# Shaping a nanobody against alkyl hydroperoxide reductase

We begin with a tryptophan. It sits in a loop just ahead of a cysteine and two prolines, and it marks our site on the target, an alkyl hydroperoxide reductase from Betaproteobacteria.

Here is the target: MLAASAFKGKPLLLNFWATWCPPCVEELPLIDNFFLQNKAKGWQVLALAVDQAAPVTRFLTQSPLSFSVALAGFPGVEVSKSLGNSSGALPFTVVFGSSGHVLHRKMGKLTADDLGVWVSLPV

And here is our starting nanobody: QLQLVESGGGLVQAGGSLRLSCTASGSVAHSGWFRQGPGKEREFVASINVIDGITYYVDSVKGRFTISRDNAKNTLYLQMNSLKSEDTAVYYCAAYSYQGDYAQMHWGKGTRVTVSS

Predicted starting complex, target first:
């Protein structure tokens, strides 16, 4: 998988989600605010949709996001498992440091406290 | 524990039809069918969204396969028509269940479909 290598040199929050996953959708505004508040500090955000192109396009037209979204399809579940998501559950979030190593993982919905702690720690 | 049990696989001649069934032991949110052919990676076949009922298919099966669901029987179906040798695979039922703050993925054990010429 090339996600971490494509973002080397800056911290990356990688989020696995789907349009059919209510808790995934519910956390997206929190992630969007995090990105807008921290992009000037070099933080990057990429959301990988475990989904199909049509529903994702429809969702983003109605609910635009400021960060990048890519379609991972079903293989995205296996990518998330390789990053420590043993159950394959959604949502799942991984934070990579500037070196490309995993710094944090969270299974389930993010909280503002999660993001606050992560941004305060060395990247 | 949510359990998914597939049935309906078998040997069929090219051009023939089969209907696969997948019965879930509990409520599911998003469900679909995947398949793995000999020496190949598992691939998406079809899905149906539990909320709006919208269906999606991989291009190679459009017009030939139909996914449907019987909510009363908690059963997912895949009607496979005009079968080709390239459809030979183990077919897996997959579904997510809603667990409050996350969606949990579940897989069936698979049912084998063999299409002979």
């Amino acid at each position: 998988m090339l996600a971490a290598s494509a973002f080397k040199g800056k911290p990356l929050l990688l989020n696995f989600w789907a349009t059919w996953c209510p808790p995934c959708v519910e956390e997206l505004p929190l992630i969007d605010n995090f990105f807008l508040q921290n992009k000037a500090k070099g933080w990057q955000v990429l959301a990988l949709a475990v989904d199909q192109a049509a529903p994702v396009t429809r969702f983003l037209t109605q609910s635009p996001l400021s960060f990048s979204v890519a379609l991972a399809g079903f293989p995205g579940v296996e990518v998330s498992k390789s990053l420590g998501n043993s159950s394959g559950a959604l949502p799942f979030t991984v934070v990579f440091g500037s070196s490309g190593h995993v710094l944090h993982r969270k299974m389930g919905k993010l909280t503002a406290d999660d993001l606050g702690v992560w941004v305060s720690l060395p990247v | 524990q949510l359990q998914l049990v597939e049935s309906g696989g078998g040997l069929v001649q090219a051009g023939g039809s089969l209907r696969l069934s997948c019965t879930a032991s509990g409520s599911v949110a998003h469900s679909g069918w995947f398949r793995q052919g000999p020496g190949k990676e598992r691939e998406f076949v079809a899905s149906i969204n539990v909320i709006d009922g919208i269906t999606y298919y991989v291009d190679s099966v459009k017009g030939r396969f139909t996914i449907s669901r019987d909510n009363a029987k908690n059963t997912l179906y895949l009607q496979m028509n005009s079968l080709k040798s390239e459809d030979t695979a183990v077919y897996y039922c997959a579904a997510y269940s809603y667990q409050g703050d996350y969606a949990q993925m579940h897989w069936g054990k698979g049912t084998r479909v063999t299409v002979s010429s």

Numbering runs sequentially along each chain, without an antibody scheme. Every structure is computed rather than measured, as is every verdict on whether binding rises, falls or holds.

At the outset, binder His30 and Tyr96 rest against that tryptophan, target Trp20, while binder Phe34 and Trp107 meet target Phe74. Binder Asp101 and Ala103 form main-chain hydrogen bonds with target Lys109 and Leu90, respectively. We compare each candidate with the baseline, the best design so far.

## 1. Positions 96 and 101

With p.Tyr96Ile and p.Asp101Glu, the modelled interface deteriorates sharply. The original residues lie against target Trp20, Leu90 and Lys109. The candidate cannot be placed reliably, so we cannot see what their replacements do.

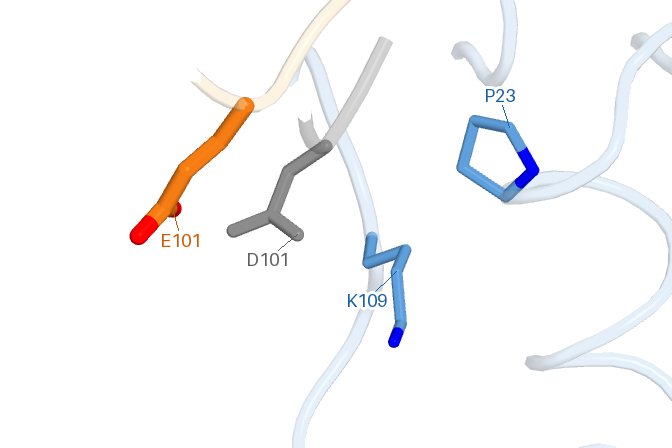
Here is p.Asp101Glu, overlaid on the earlier pose near target Pro23 and Lys109, with the old side chain gray, the new orange and target residues blue. Each close-up shows one of several predicted models, with close polar atoms joined by dashes; some don't hold up in repeat predictions, and the text doesn't count them.

## 2. Positions 98, 100 and 102

Combine p.Tyr98Asp, p.Gly100Gln and p.Tyr102Gly, and the modelled interface deteriorates severely. In the baseline, the tyrosines cover target Pro22, Pro23 and Ala89, and the glycine grazes Pro23. No dependable pose emerges, perhaps because both rings are gone.

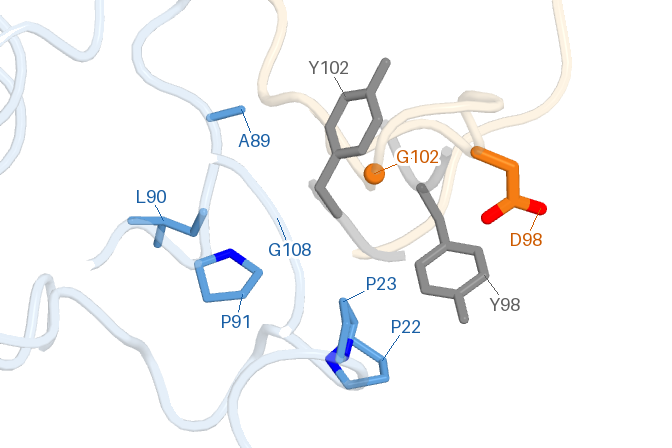
We see p.Tyr102Gly and p.Tyr98Asp with target Pro22, Pro23 and Ala89.

## 3. Position 30

Under p.His30Leu, the modelled interface improves. Histidine touches target Trp20, whereas leucine finds no lasting partner. Elsewhere, target Arg58 trades its hydrogen bond with binder Tyr56 for a salt bridge with binder Asp52 and packing against binder Ile54, so the benefit may be indirect. We keep this mutation.

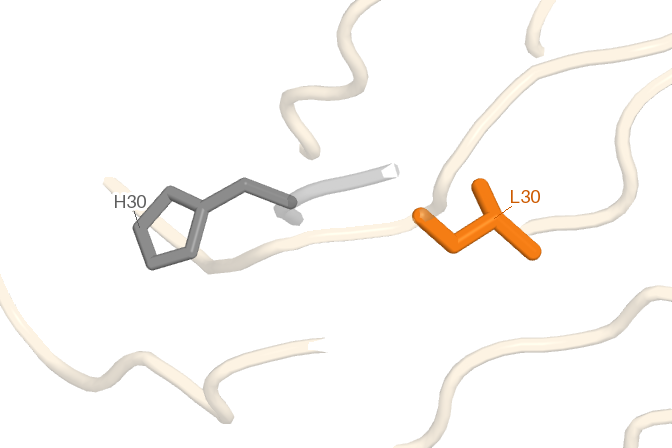
This is p.His30Leu, with the old binder overlaid on the new pose and no target residue near enough to draw.

## 4. Position 56

The mutation p.Tyr56Val makes the modelled interface deteriorate. Tyrosine leans on the target's helical Ala54 and Pro55, while the shorter valine meets Gln52 and Pro55. The nanobody shifts, and its Tyr102 leaves target Ala89.

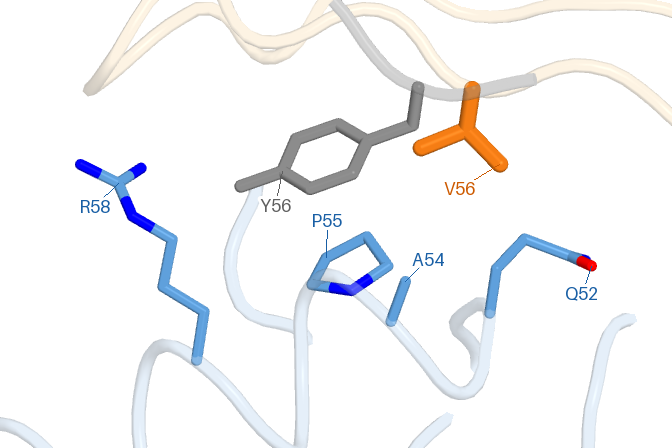
Target Gln52, Ala54, Pro55 and Arg58 accompany p.Tyr56Val.

## 5. Positions 102, 103 and 104

Next come p.Tyr102Ile, p.Ala103Trp and p.Gln104Tyr, and the modelled interface deteriorates. Binder position 102 moves from target Ala89 to Met107 and Gly108, and the new tryptophan reaches target Pro22 and Pro23. Position 104 loses its hydrogen bond to the target's Ser87 backbone, a loss the added packing may not repay.

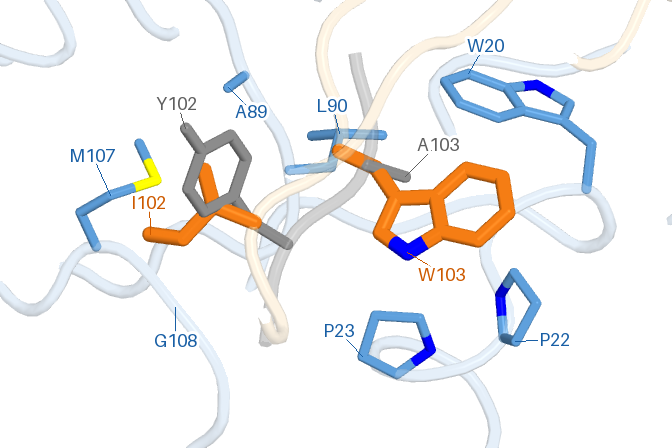
Here p.Ala103Trp and p.Tyr102Ile appear with target Pro22, Pro23, Ala89 and Met107.

## 6. Position 56

With p.Tyr56Met, the modelled interface deteriorates. The pose moves, and methionine merely brushes target Gln52 instead of covering Ala54 and Pro55. Since valine also falls short, this helix seems to prefer a broad, rigid ring.

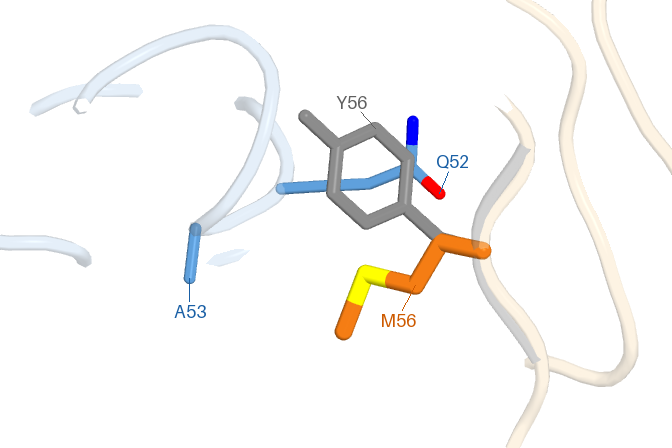
We view p.Tyr56Met near target Gln52 and Ala53, with the old binder overlaid on the new pose.

## 7. Positions 98 and 103

Pairing p.Tyr98Gln with p.Ala103Ser brings a large deterioration in the modelled interface. Glutamine still meets target Pro22 and adds Pro23, while serine preserves alanine's contacts with target Cys21 and Leu90. Binder Asp52 loses its salt bridge, which may contribute, but we cannot blame either mutation alone.

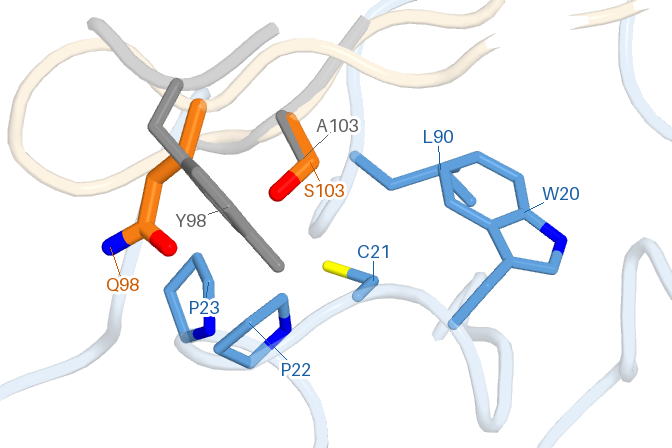
Target Cys21, Pro22, Pro23 and Leu90 frame p.Ala103Ser and p.Tyr98Gln.

## 8. Positions 96, 101 and 102

This candidate carries p.Tyr96Leu, p.Asp101Lys and p.Tyr102Pro, and its modelled interface deteriorates badly. The baseline residues engage target Trp20, Lys109 and Ala89, but now no trustworthy pose forms. Lost rings, a positive charge near target Lys109 and proline's constrained backbone are all plausible causes.

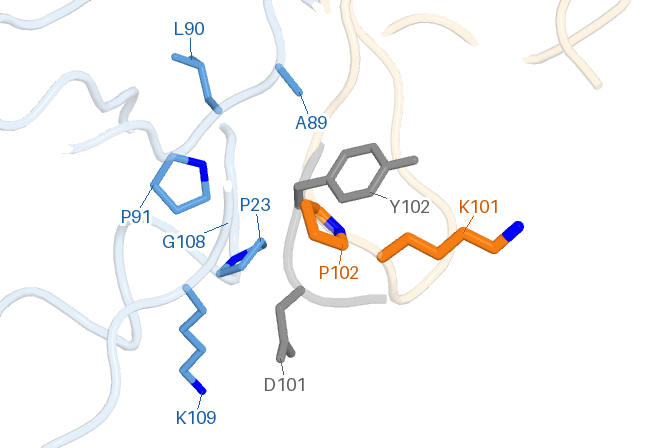
Here are p.Tyr102Pro and p.Asp101Lys, with target Ala89 and Lys109.

## 9. Position 101

On its own, p.Asp101Phe makes the modelled interface deteriorate steeply. The main-chain bond to target Lys109 survives, but packing against that lysine disappears. A short, negative side chain probably suits this positive neighbour better.

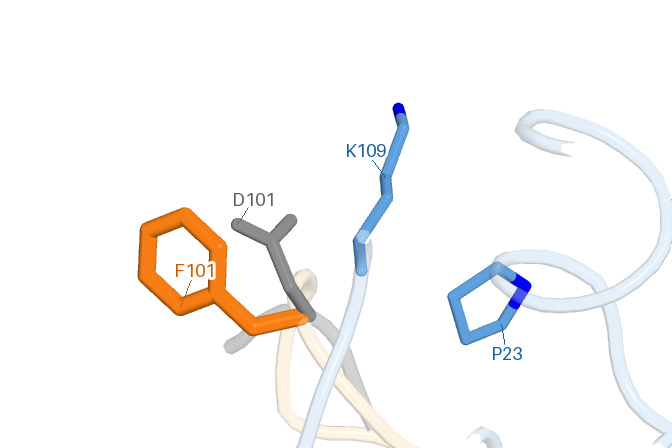
We see p.Asp101Phe beside target Pro23 and Lys109.

## 10. Position 98

Try p.Tyr98Trp, and the modelled interface deteriorates. Either ring rests on target Pro22. Other binder residues gain contacts around target Trp20, but the salt bridge to target Arg58 breaks, possibly outweighing them.

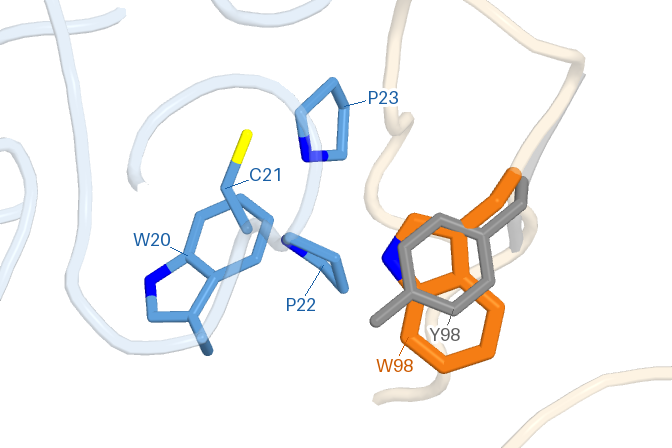
Target Trp20, Cys21, Pro22 and Pro23 appear with p.Tyr98Trp.

## 11. Positions 54 and 100

Together, p.Ile54Leu and p.Gly100Thr improve the modelled interface. Leucine lies along target Arg58 as isoleucine does, and threonine skims target Pro23, where glycine has no stable contact. The gain may arise elsewhere: binder Asn49 now hydrogen-bonds to target Thr19, and binder Val50 and Ile51 meet target Trp20 and Pro22. Both mutations enter the baseline.

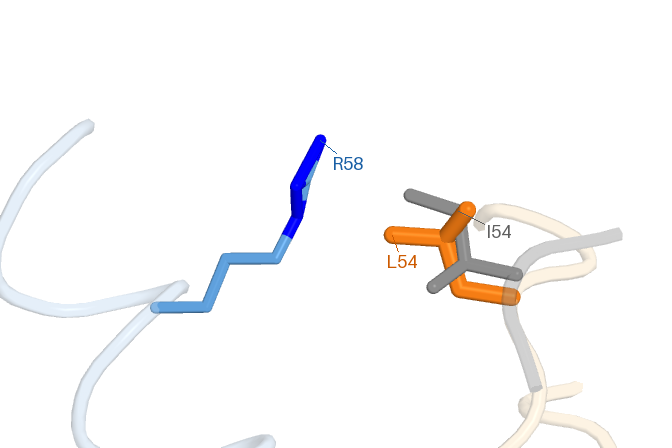
This view shows p.Ile54Leu beside target Arg58.

## 12. Positions 29, 98 and 99

With p.Ala29Leu, p.Tyr98Glu and p.Gln99Arg, the modelled interface holds roughly steady. Glutamate gives up tyrosine's hydrogen bond to the target's Trp20 backbone but touches Pro23 as well as Pro22. Binder positions 29 and 99 make little or no contact either way. The baseline stands.

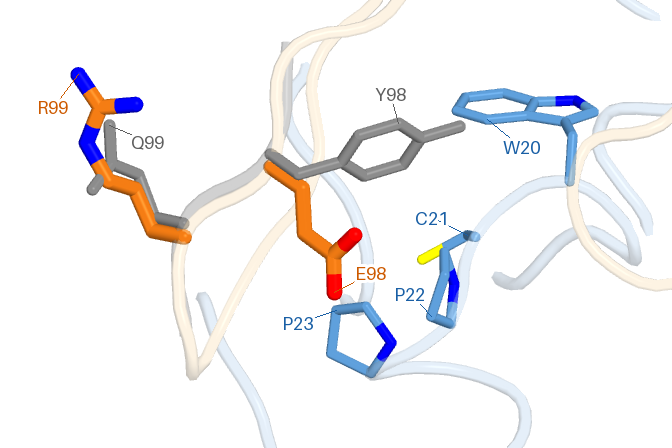
Here p.Tyr98Glu and p.Gln99Arg appear near target Trp20, Pro22 and Pro23.

## 13. Positions 52, 98 and 99

When p.Asp52Thr accompanies p.Tyr98Glu and p.Gln99Arg, the modelled interface deteriorates greatly. Binder positions 98 and 99 behave as in the previous candidate, but threonine cannot replace aspartate's salt bridge to target Arg58. That lost charge pair is our likeliest explanation.

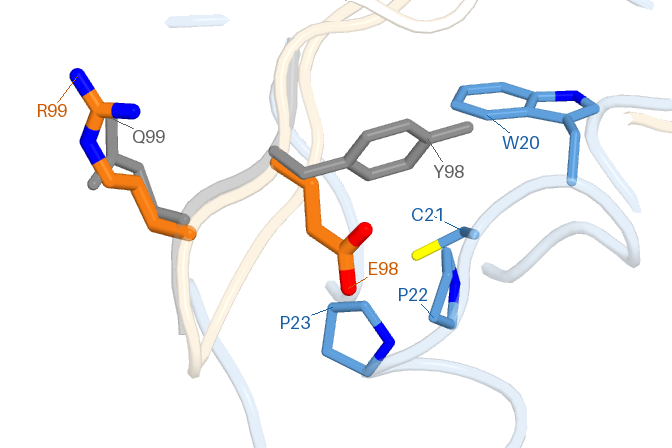
This candidate's p.Tyr98Glu and p.Gln99Arg are drawn with target Trp20 through Pro23.

## 14. Positions 49, 51 and 103

After p.Asn49Thr, p.Ile51Ala and p.Ala103Ser, the modelled interface deteriorates sharply. Threonine drops the hydrogen bond to target Thr19, and alanine loses isoleucine's hold on target Trp20 and Pro22. The pose shifts. Serine retains the old contacts, although both candidates containing it fare poorly.

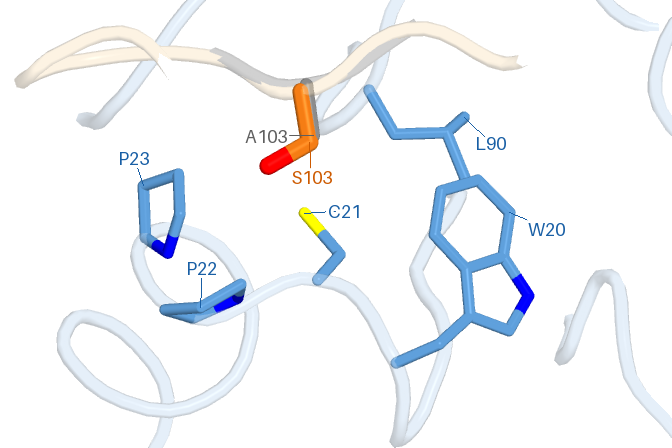
We see p.Ala103Ser with target Cys21 and Leu90.

## 15. Positions 96, 102 and 103

Now take p.Tyr96Ile, p.Tyr102Thr and p.Ala103Leu: the modelled interface deteriorates severely. The baseline residues touch target Trp20, Cys21, Ala89, Leu90 and Met107. With no credible placement for the candidate, lost aromatic packing and crowding by leucine remain guesses.

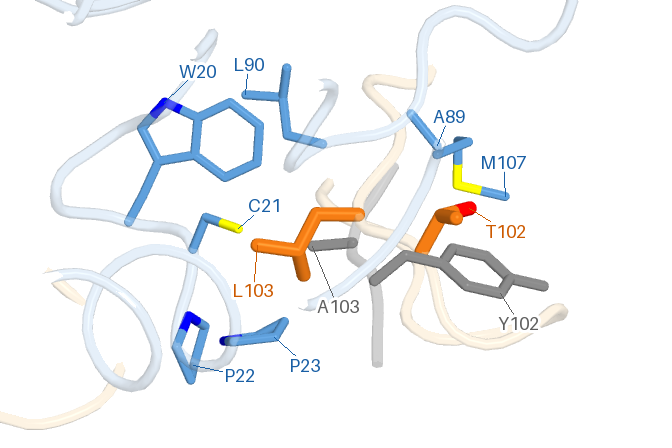
Overlaid on the earlier pose, p.Ala103Leu and p.Tyr102Thr appear with target Cys21, Ala89, Leu90 and Met107.

## 16. Positions 52 and 104

Given p.Asp52Thr and p.Gln104Glu, the modelled interface deteriorates. The salt bridge to target Arg58 vanishes again, and glutamate rests on target Ala89 without glutamine's hydrogen bond to the Ser87 backbone. Either polar loss could matter.

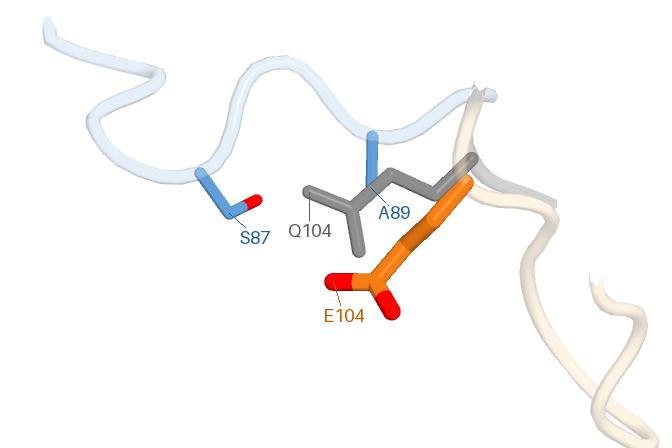
Target Ser87 and Ala89 are drawn with p.Gln104Glu.

## 17. Positions 31, 99 and 105

Introduce p.Ser31Met, p.Gln99Arg and p.Met105Leu, and the modelled interface improves. Position 105 leaves target Trp20, keeps Phe74 and adds Val77 and Gly88, a largely nonpolar patch that plausibly suits leucine. Position 31 newly grazes target Phe74, and 99 still only skims Pro23.

The nanobody also resettles. Its Ala29 and Leu30 reach target Trp20, while its Phe44, Asn49 and Val50 lose contacts. We cannot apportion the credit, and all three mutations go forward.

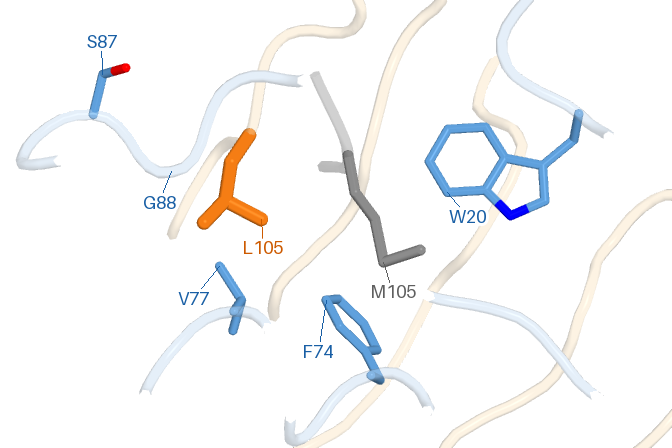
Here is p.Met105Leu among target Trp20, Phe74, Val77 and Gly88.

## 18. Position 49

By itself, p.Asn49Thr improves the modelled interface. Asparagine lightly touches target Trp20 and Asp51, and threonine just as lightly touches Asp51 and Gln52, while binder Phe34 leaves target Glu78. These contacts do not explain the gain. We keep the mutation, despite its earlier appearance in a losing combination.

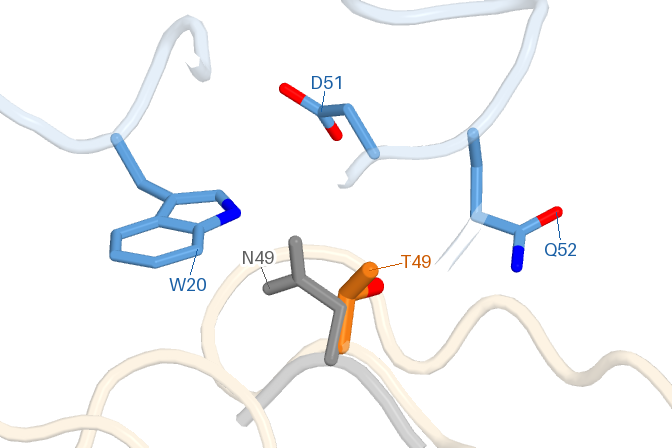
We see p.Asn49Thr near target Trp20, Asp51 and Gln52.

## What this target wants

Our best design carries p.His30Leu, p.Ser31Met, p.Asn49Thr, p.Ile54Leu, p.Gln99Arg, p.Gly100Thr and p.Met105Leu. Its modelled interface improves greatly on the start and is predicted with confidence.

Here is its sequence: QLQLVESGGGLVQAGGSLRLSCTASGSVALMGWFRQGPGKEREFVASITVIDGLTYYVDSVKGRFTISRDNAKNTLYLQMNSLKSEDTAVYYCAAYSYRTDYAQLHWGKGTRVTVSS

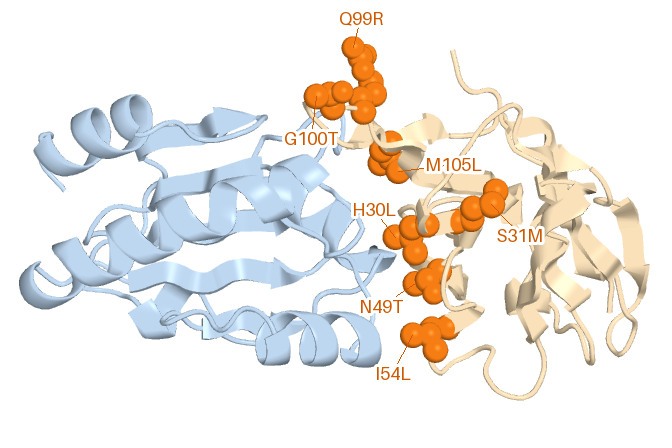
The whole complex shows the target in pale blue and the binder in pale orange, with side chains changed from the start as orange spheres.

The predictions favor nonpolar cover for target Trp20 and Phe74. Binder Leu30 and Tyr96 touch both rings, while Phe34, Phe44 and Leu105 gather around the phenylalanine. They also favor tyrosines at binder positions 56 and 98, which end up against target Pro75 and Pro22, although one combination tolerates glutamate at 98.

Among the polar contacts, binder Asp52 pairs with target Arg58, binder Arg42 pairs with target Glu78, and the small binder Ala103 bonds through its backbone to target Leu90.

The predictions discourage phenylalanine at binder position 101, tryptophan at 98, and valine or methionine at 56. More tentatively, since those mutations come in groups, they argue against removing binder Asp52, enlarging Ala103, or replacing Tyr96, Tyr102 or Gln104.